Scientist: The target is the GrdX protein from Dethiosulfovibrio: MIVVTNNEKTRDSLPMAQWVDGTALDVLDEVESMLRTGYGLVSAPLSANNRLNRSPYRSIILGKQGTWSGDDLELVDKARAFLKSQRIVQDSSADVDYRWIDADLAKTAWDEGMKLGLQRRDPKGAPHE

The starting design is a 63-residue minibinder: SMSIERKRALLRIFIYDIYENIPSVTDLNVKTLKRIAERGLGLGLTVDEIEQIILDWVEENVQ

Computed backbone of the complex, before any changes:
Amino acid sequence: MIVVTNNEKTRDSLPMAQWVDGTALDVLDEVESMLRTGYGLVSAPLSANNRLNRSPYRSIILGKQGTWSGDDLELVDKARAFLKSQRIVQDSSADVDYRWIDADLAKTAWDEGMKLGLQRRDPKGAPHE
Amino acid sequence: SMSIERKRALLRIFIYDIYENIPSVTDLNVKTLKRIAERGLGLGLTVDEIEQIILDWVEENVQ
């Protein structure tokens, strides 16, 4: 798995990151590019909490499945259209909170994605710590 | 369940959103405080935690 992110906190807290020096829209563009090379979405490109969709930070987790998915590209296209219709938070005292929550949710999604992968590859009866 | 740190961040983002949509930061009226408290309770925060989060936010943003 790899996280595509413009958030330094997310990049520094996860073991594999594709850094995007840019906006949340630039993160979606990099995700689209990587989907076209055979990656698949592990985490959603939009949050169910619309306040979080206005964040200047975006972290999206991809897995390499060896198969391309047209549904994943459509999800990214919808996410891009939605973000273009939103006013992204800029020069706000909220920046620290947006940075923190983005990294926290990315870590949660990463751990869940690893847990699902480890369950499929986990040796029989091995304890988790 | 959600950590207190995540609940705090979400409530703070909600407060910022309220003030972005209301032109005056001085409008910490009873109606607005009720909305913030209801959101905090919905996140699973206690009344004491909500009060402290509001006080911290005000200290950082109203001066």
């Amino acid at each position: 798995m790899i996280v595509v992110t413009n958030n330094e906190k997310t990049r520094d807290s996860l073991p594999m990151a594709q850094w995007v020096d840019g906006t949340a829209l630039d993160v979606l563009d990099e995700v689209e590019s990587m989907l076209r090379t055979g990656y698949g979405l592990v985490s959603a490109p939009l949050s169910a909490n619309n306040r979080l969709n206005r964040s200047p930070y975006r972290s999206i987790i991809l897995g390499k499945q060896g198969t391309w998915s047209g549904d994943d590209l459509e999800l990214v296209d919808k996410a891009r259209a939605f973000l273009k219709s939103q006013r992204i938070v800029q020069d706000s005292s909220a920046d620290v909170d947006y940075r923190w929550i983005d990294a926290d949710l990315a870590k949660t999604a990463w751990d869940e994605g690893m847990k699902l992968g480890l369950q499929r590859r986990d040796p029989k009866g091995a304890p988790h710590e | 369940s959600m950590s207190i740190e995540r609940k705090r961040a979400l409530l703070r983002i909600f407060i910022y959103d309220i003030y972005e949509n209301i032109p005056s930061v001085t409008d910490l009226n009873v109606k607005t405080l009720k909305r913030i408290a209801e959101r905090g309770l919905g996140l699973g925060l206690t009344v004491d935690e909500i009060e402290q989060i509001i006080l911290d936010w005000v200290e950082e943003n109203v001066q």

Where do they meet?

Colleague: The binder's first helix lies against a largely helical site. The target offers a hydrophobic patch of Leu52, Tyr98, Trp100, Ile101 and Leu105, along with acidic Asp97 and Asp104, basic Arg51, Arg54 and Arg87, and a loop around Ser93. All structures and outcomes here are computed predictions, untested by experiment.

Scientist: The first step makes the substitutions R6L and E20D in that helix. What happens?

Colleague: Binder Arg6 rests against target Trp100, Ile101 and Leu105, forms a salt bridge with Asp104 and hydrogen-bonds to Thr108. Binder Glu20 pairs with target Arg54 and Arg87. The variant is expected to be a far weaker binder, with no reliable pose. Leucine cannot make arginine's polar contacts, and aspartate has less reach than glutamate, so either could contribute.

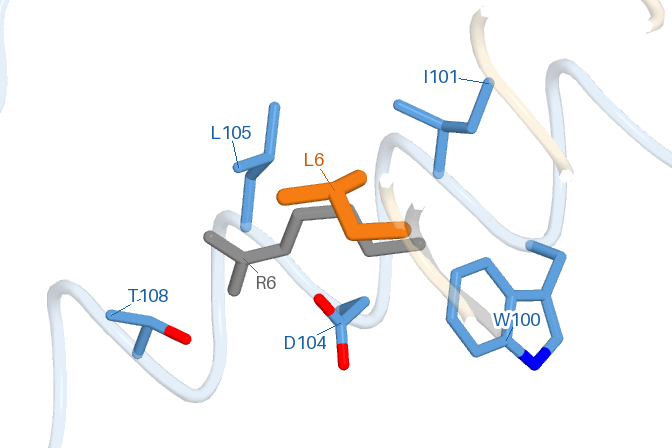
R6L beside target Trp100, Asp104 and Thr108, with the old side chain gray, the new one orange and target residues blue. Each close-up shows one of several predicted models, with close polar atoms joined by dashes; only those that persist from model to model count as bonds in the text.

Scientist: What about I13V with E20K?

Colleague: Binder Ile13 sits against target Asp97 and Tyr98, while Glu20 has those salt bridges. Again we expect a much weaker binder, and its placement is uncertain. Valine may leave a gap, and lysine may repel the target's arginines.

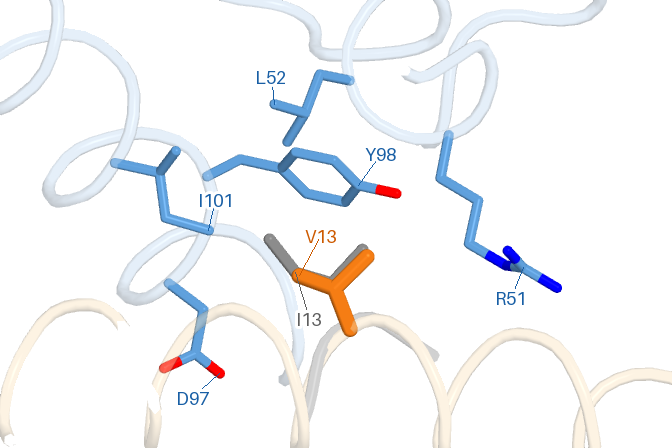
I13V among target Leu52, Asp97, Tyr98 and Ile101.

Scientist: And N21Q alone?

Colleague: Binder Asn21, on the first helix, has no consistent target contact. Predicted binding stays about the same. Glutamine finds no partner either, so the starting design stands.

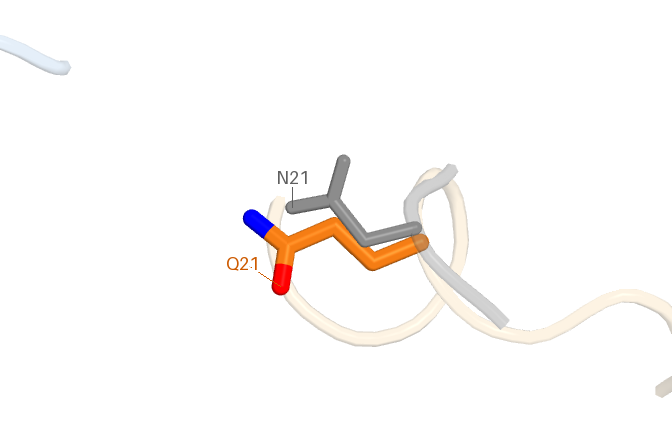
N21Q, with no target residue near enough to draw.

Scientist: How do R12L and F14W fare?

Colleague: Binder Arg12 forms a salt bridge with target Asp97, and binder Phe14 leans on target Arg51. A far weaker binder is expected, without a dependable pose. Leucine gives up the charge pair, and tryptophan may be too bulky.

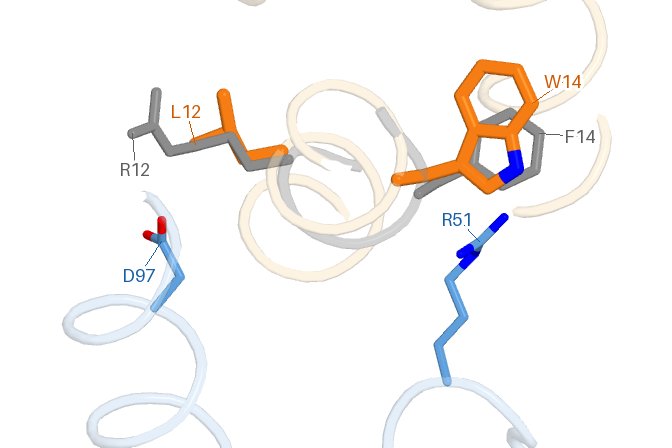
R12L and F14W with target Arg51 and Asp97.

Scientist: Suppose the substitutions are R6W and Y16D?

Colleague: Binder Arg6 reaches across target Trp100 to Asp104. Binder Tyr16 lies on target Ser93 and Ala94, hydrogen-bonding to the Ser93 backbone and to Asp97. This is expected to be a much weaker binder, and no clear arrangement emerges. Tryptophan cannot replace the salt bridge, while aspartate would put negative charge near target Asp97.

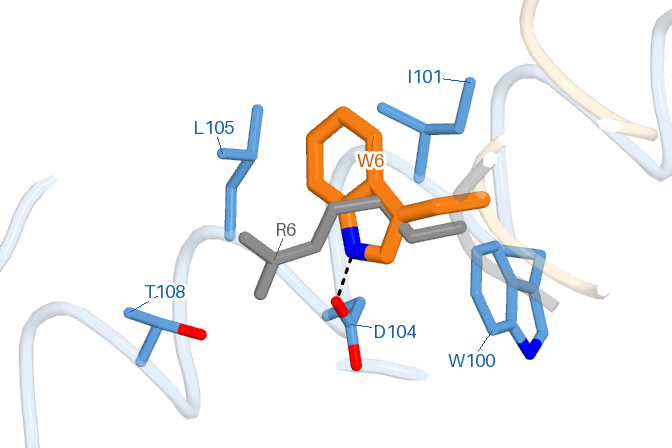
R6W near target Trp100, Ile101 and Asp104.

Scientist: What comes of E5D with R6N?

Colleague: Binder Glu5 and Arg6 both touch target Trp100, with the arginine also holding Asp104 and Thr108. The prediction is a far weaker binder with no settled position. Both replacements are shorter and may fail to reach those partners.

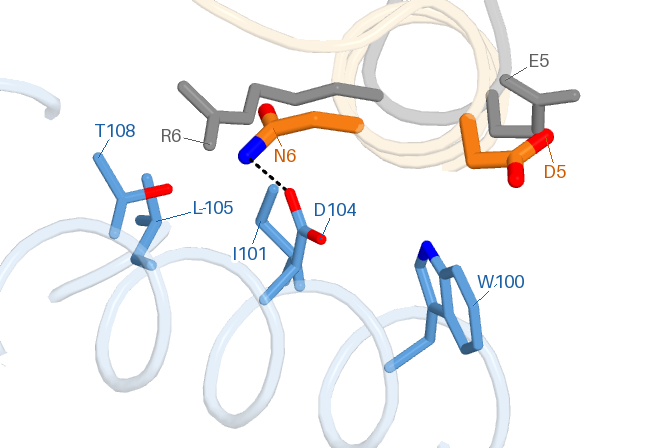
E5D and R6N near target Trp100, Asp104 and Thr108.

Scientist: And K7Q with A9V?

Colleague: Binder Lys7 makes no lasting contact, whereas Ala9 faces target Trp100 and Ile101. This variant is expected to be a stronger binder and becomes the best design so far, carrying both substitutions forward. Binder Gln7 stays free, Val9 meets target Asp97 and Trp100, and binder Ile13 gains target Leu52, although binder Tyr16 and Asn61 let go of target Ser93. Valine may fill the space better, but its effect is not separated from that of K7Q.

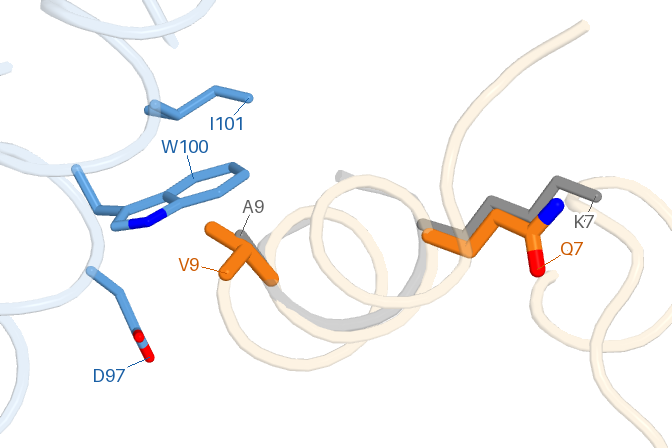
K7Q and A9V with target Asp97, Trp100 and Ile101.

Scientist: From there, what do E5W and D17R do?

Colleague: Binder Glu5 touches target Trp100, and binder Asp17 forms salt bridges with target Arg51 and Arg54. We expect a much weaker binder, which cannot be placed reliably. An arginine facing arginines suggests repulsion, though the bulky tryptophan could also interfere.

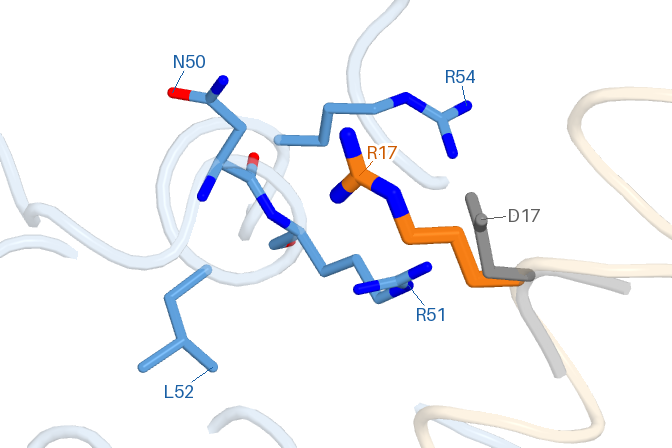
D17R laid onto the earlier design's pose, near target Arg51 and Arg54.

Scientist: How about F14D with K31E?

Colleague: Binder Phe14 lies against target Arg51, while binder Lys31, on the second helix, has no regular partner. The result is expected to be a stronger binder, and both substitutions are kept. Binder Asp14 preserves the contact with target Arg51 and adds a salt bridge. Binder Leu10 and Leu43 also settle against that arginine as Asp17 stops resting on it, and binder Ile13 loses target Leu52 and Ile101. The new charge pair is a plausible reason, although Glu31 could contribute without touching the target.

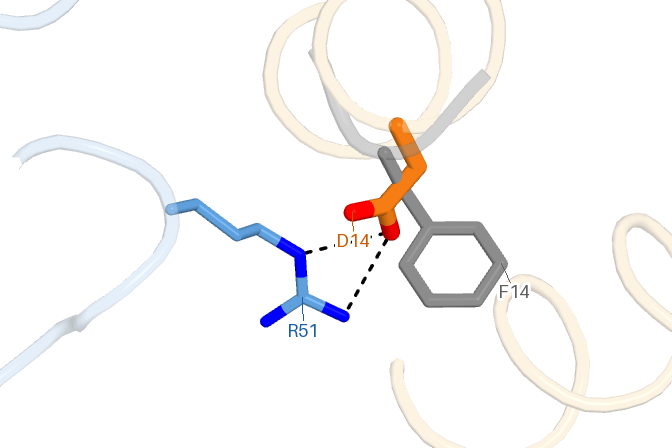
F14D beside target Arg51.

Scientist: What does N21D do?

Colleague: Binder Asn21 now just grazes target Arg87. The variant is expected to be an about equally strong binder and is not kept. Aspartate forms no persistent contact, so its charge apparently adds little here.

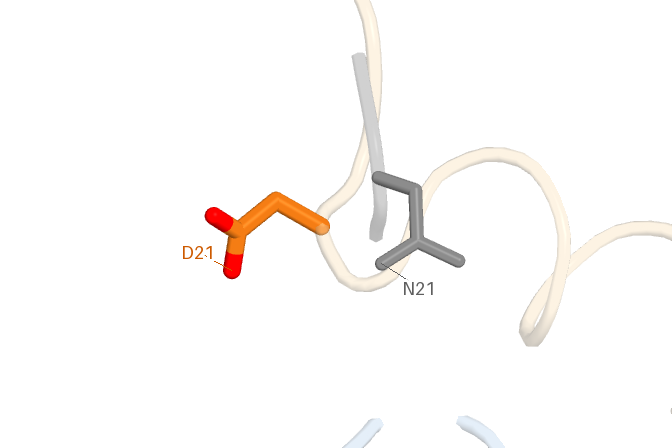
N21D, with the old binder laid onto the new pose and no target residue close enough to show.

Scientist: And V9K?

Colleague: Binder Val9 nestles against target Asp97 and Trp100. With lysine, a far weaker binder is expected, and the pose becomes uncertain. Despite the nearby aspartate, a long charged chain probably fits poorly in a space that accepts alanine or valine.

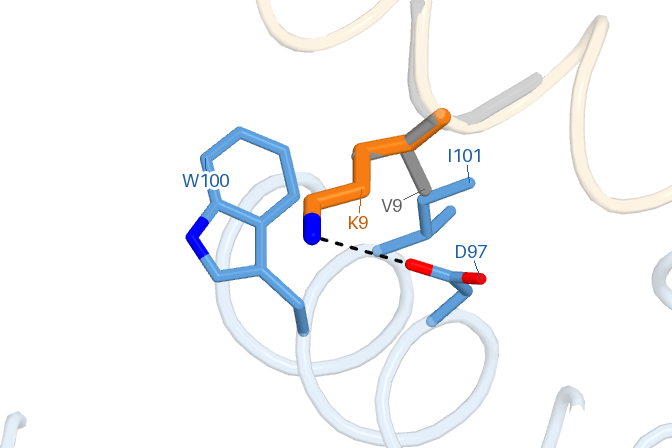
V9K with target Asp97, Trp100 and Ile101.

Scientist: What happens with I13M?

Colleague: Binder Ile13 contacts target Asp97 and Tyr98. Methionine is expected to make a weaker binder. It touches target Arg51, Leu52, Tyr98 and Ile101. Binder Leu10 gains a backbone hydrogen bond with target Arg51 and binder Tyr16 meets target Asp97, but binder Glu20 loses target Arg87. The broader contact does not explain the decline; perhaps isoleucine's stiffer, branched shape fits better.

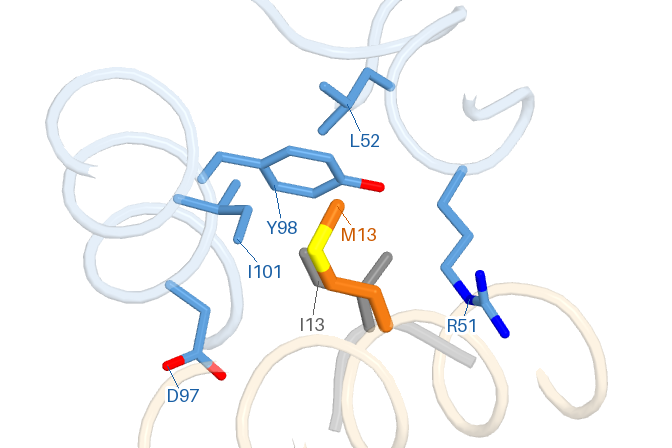
I13M among target Arg51, Leu52, Tyr98 and Ile101.

Scientist: And L10A?

Colleague: Binder Leu10 lies against target Arg51 and Ile101. The expectation is a much weaker binder. Alanine only brushes Ile101. Although binder Val9 picks up that residue, binder Leu43 leaves target Arg51, and binder Arg39 brings a like charge close to it. Leucine's bulk probably supplies packing that a methyl group cannot.

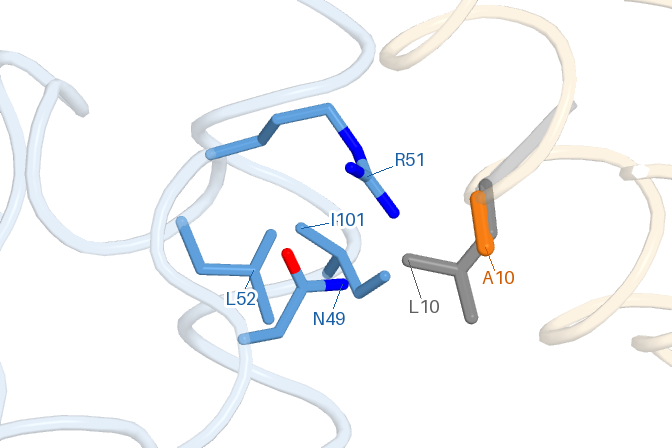
L10A with target Arg51, Leu52 and Ile101.

Scientist: What do R6L and E20D do in the best design so far?

Colleague: Binder Arg6 still engages target Trp100, Ile101, Asp104 and Thr108, and binder Glu20 pairs with target Arg54 and Arg87. This is expected to be a weaker binder. Binder Asp20 retains the salt bridges, but Leu6 touches only target Ile101, and binder Ile13 slips off target Asp97. That points toward the missing arginine as the cause, without proving it.

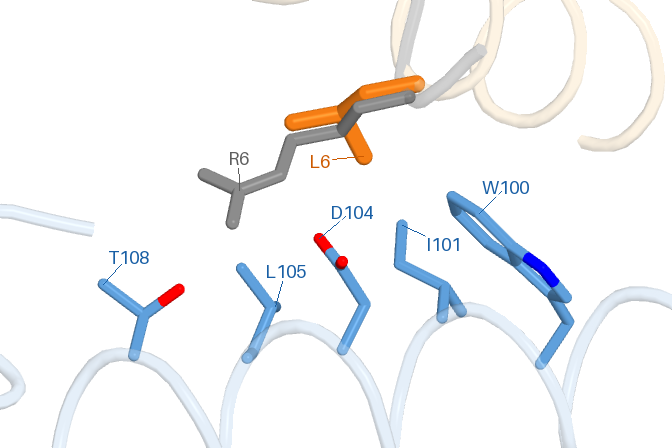
R6L near target Trp100, Ile101, Asp104 and Thr108.

Scientist: What if V9A and D14F restore those starting residues?

Colleague: Binder Val9 touches target Asp97 and Trp100, and binder Asp14 pairs with target Arg51. A far weaker binder is predicted. Alanine keeps only Trp100, and phenylalanine meets Arg51 without a charge pair. Binder Leu10 shifts from target Arg51 to Leu52, and binder Leu43 also leaves that arginine, though binder Asp17 pairs with it and Arg6 regains target Leu105. Since binder Gln7 and Glu31 remain, Val9, Asp14 or both appear to matter.

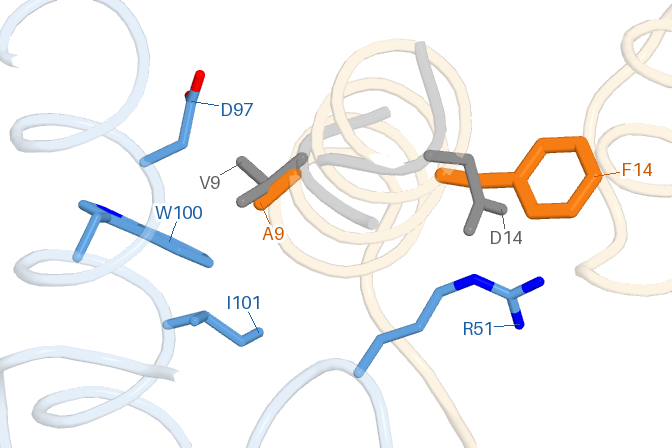
V9A and D14F with target Arg51, Asp97 and Trp100.

Scientist: How does R12M with Y16L turn out?

Colleague: Binder Arg12 pairs with target Asp97, while binder Tyr16 now rests on target Val89 and Ala94. We expect a much weaker binder, with no trustworthy pose. Losing the salt bridge, the ring against the loop, or both could account for it.

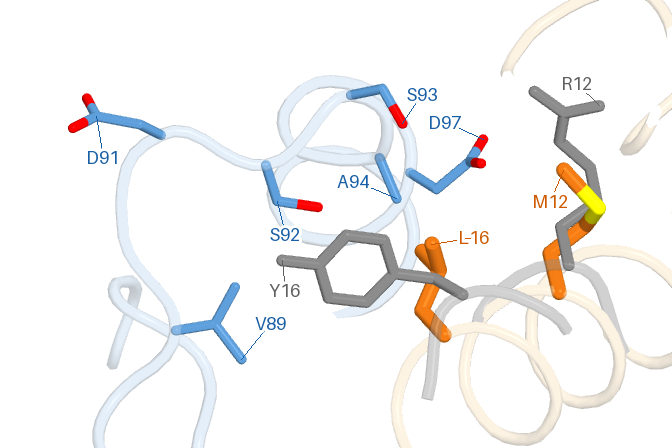
R12M and Y16L with target Val89, Ala94 and Asp97.

Scientist: And R6F with I13Y?

Colleague: Binder Arg6 spans target Trp100, Ile101, Asp104 and Thr108, and binder Ile13 sits on target Asp97 and Tyr98. This too is expected to be a far weaker binder, its position unresolved. Phenylalanine lacks arginine's polar tip, and tyrosine may crowd the interface.

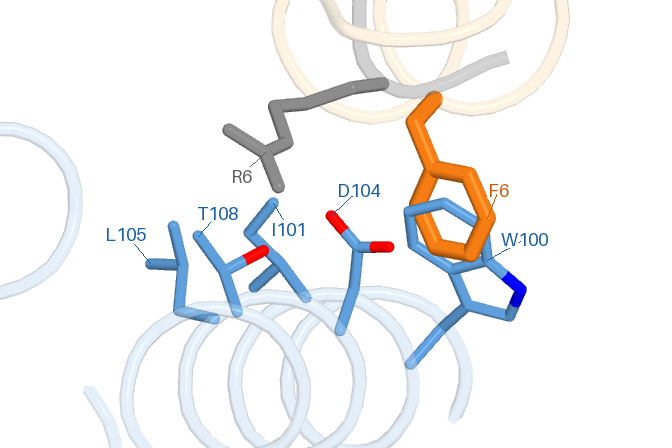
R6F laid onto the earlier design's pose, near target Trp100, Asp104 and Thr108.

Scientist: What about L28E?

Colleague: Binder Leu28, on the second helix, makes no sustained target contact. The variant is expected to be a stronger binder and is kept. Glu28 has no steady partner either. Binder Val9 gains target Ile101, binder Glu20 trades target Arg54 and Arg87 for packing and a hydrogen bond with Ser92, and binder Leu43 leaves target Arg51. These shifts do not clearly explain the gain, though extra negative charge might suit the target's arginines from a distance.

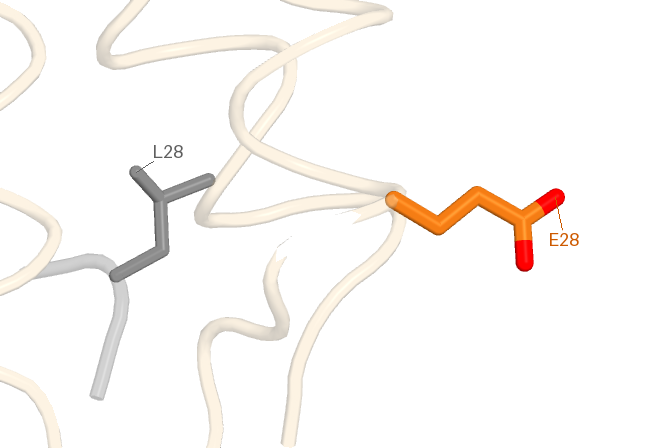
L28E, with the old binder laid onto the new pose and no target residue within drawing range.

Scientist: Which design is best overall?

Colleague: The one carrying K7Q, A9V, F14D, L28E and K31E: SMSIERQRVLLRIDIYDIYENIPSVTDENVETLKRIAERGLGLGLTVDEIEQIILDWVEENVQ

It is expected to be a far stronger binder than the start, with a confidently predicted interface.

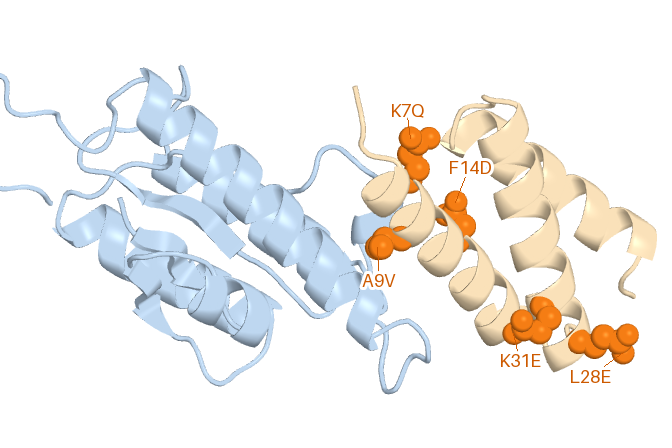
The final complex, with the target pale blue, the binder pale orange and the substituted side chains as orange spheres.

Scientist: So what does this target want from a binder?

Colleague: The predictions favor a helix with branched hydrophobic side chains, Val9, Leu10 and Ile13, over the target's Tyr98, Trp100 and Ile101 patch. Around them, they favor binder Arg6 and Arg12 facing target Asp104 and Asp97, binder Glu5 against target Trp100, and binder Tyr16 and Glu20 along the target's Ser92 to Ala94 loop. Acidic residues suit the target's arginines: in the final model, binder Asp14 and the third helix's Asp48 and Glu51 pair with target Arg51, and binder Asp17 pairs with target Arg54.

In the binder, they disfavor lysine at position 9, alanine at 10 and methionine at 13. Less certainly, because the substitutions come in pairs, they argue against replacing Arg6, Arg12 or Tyr16, or putting positive charge at 17 or 20.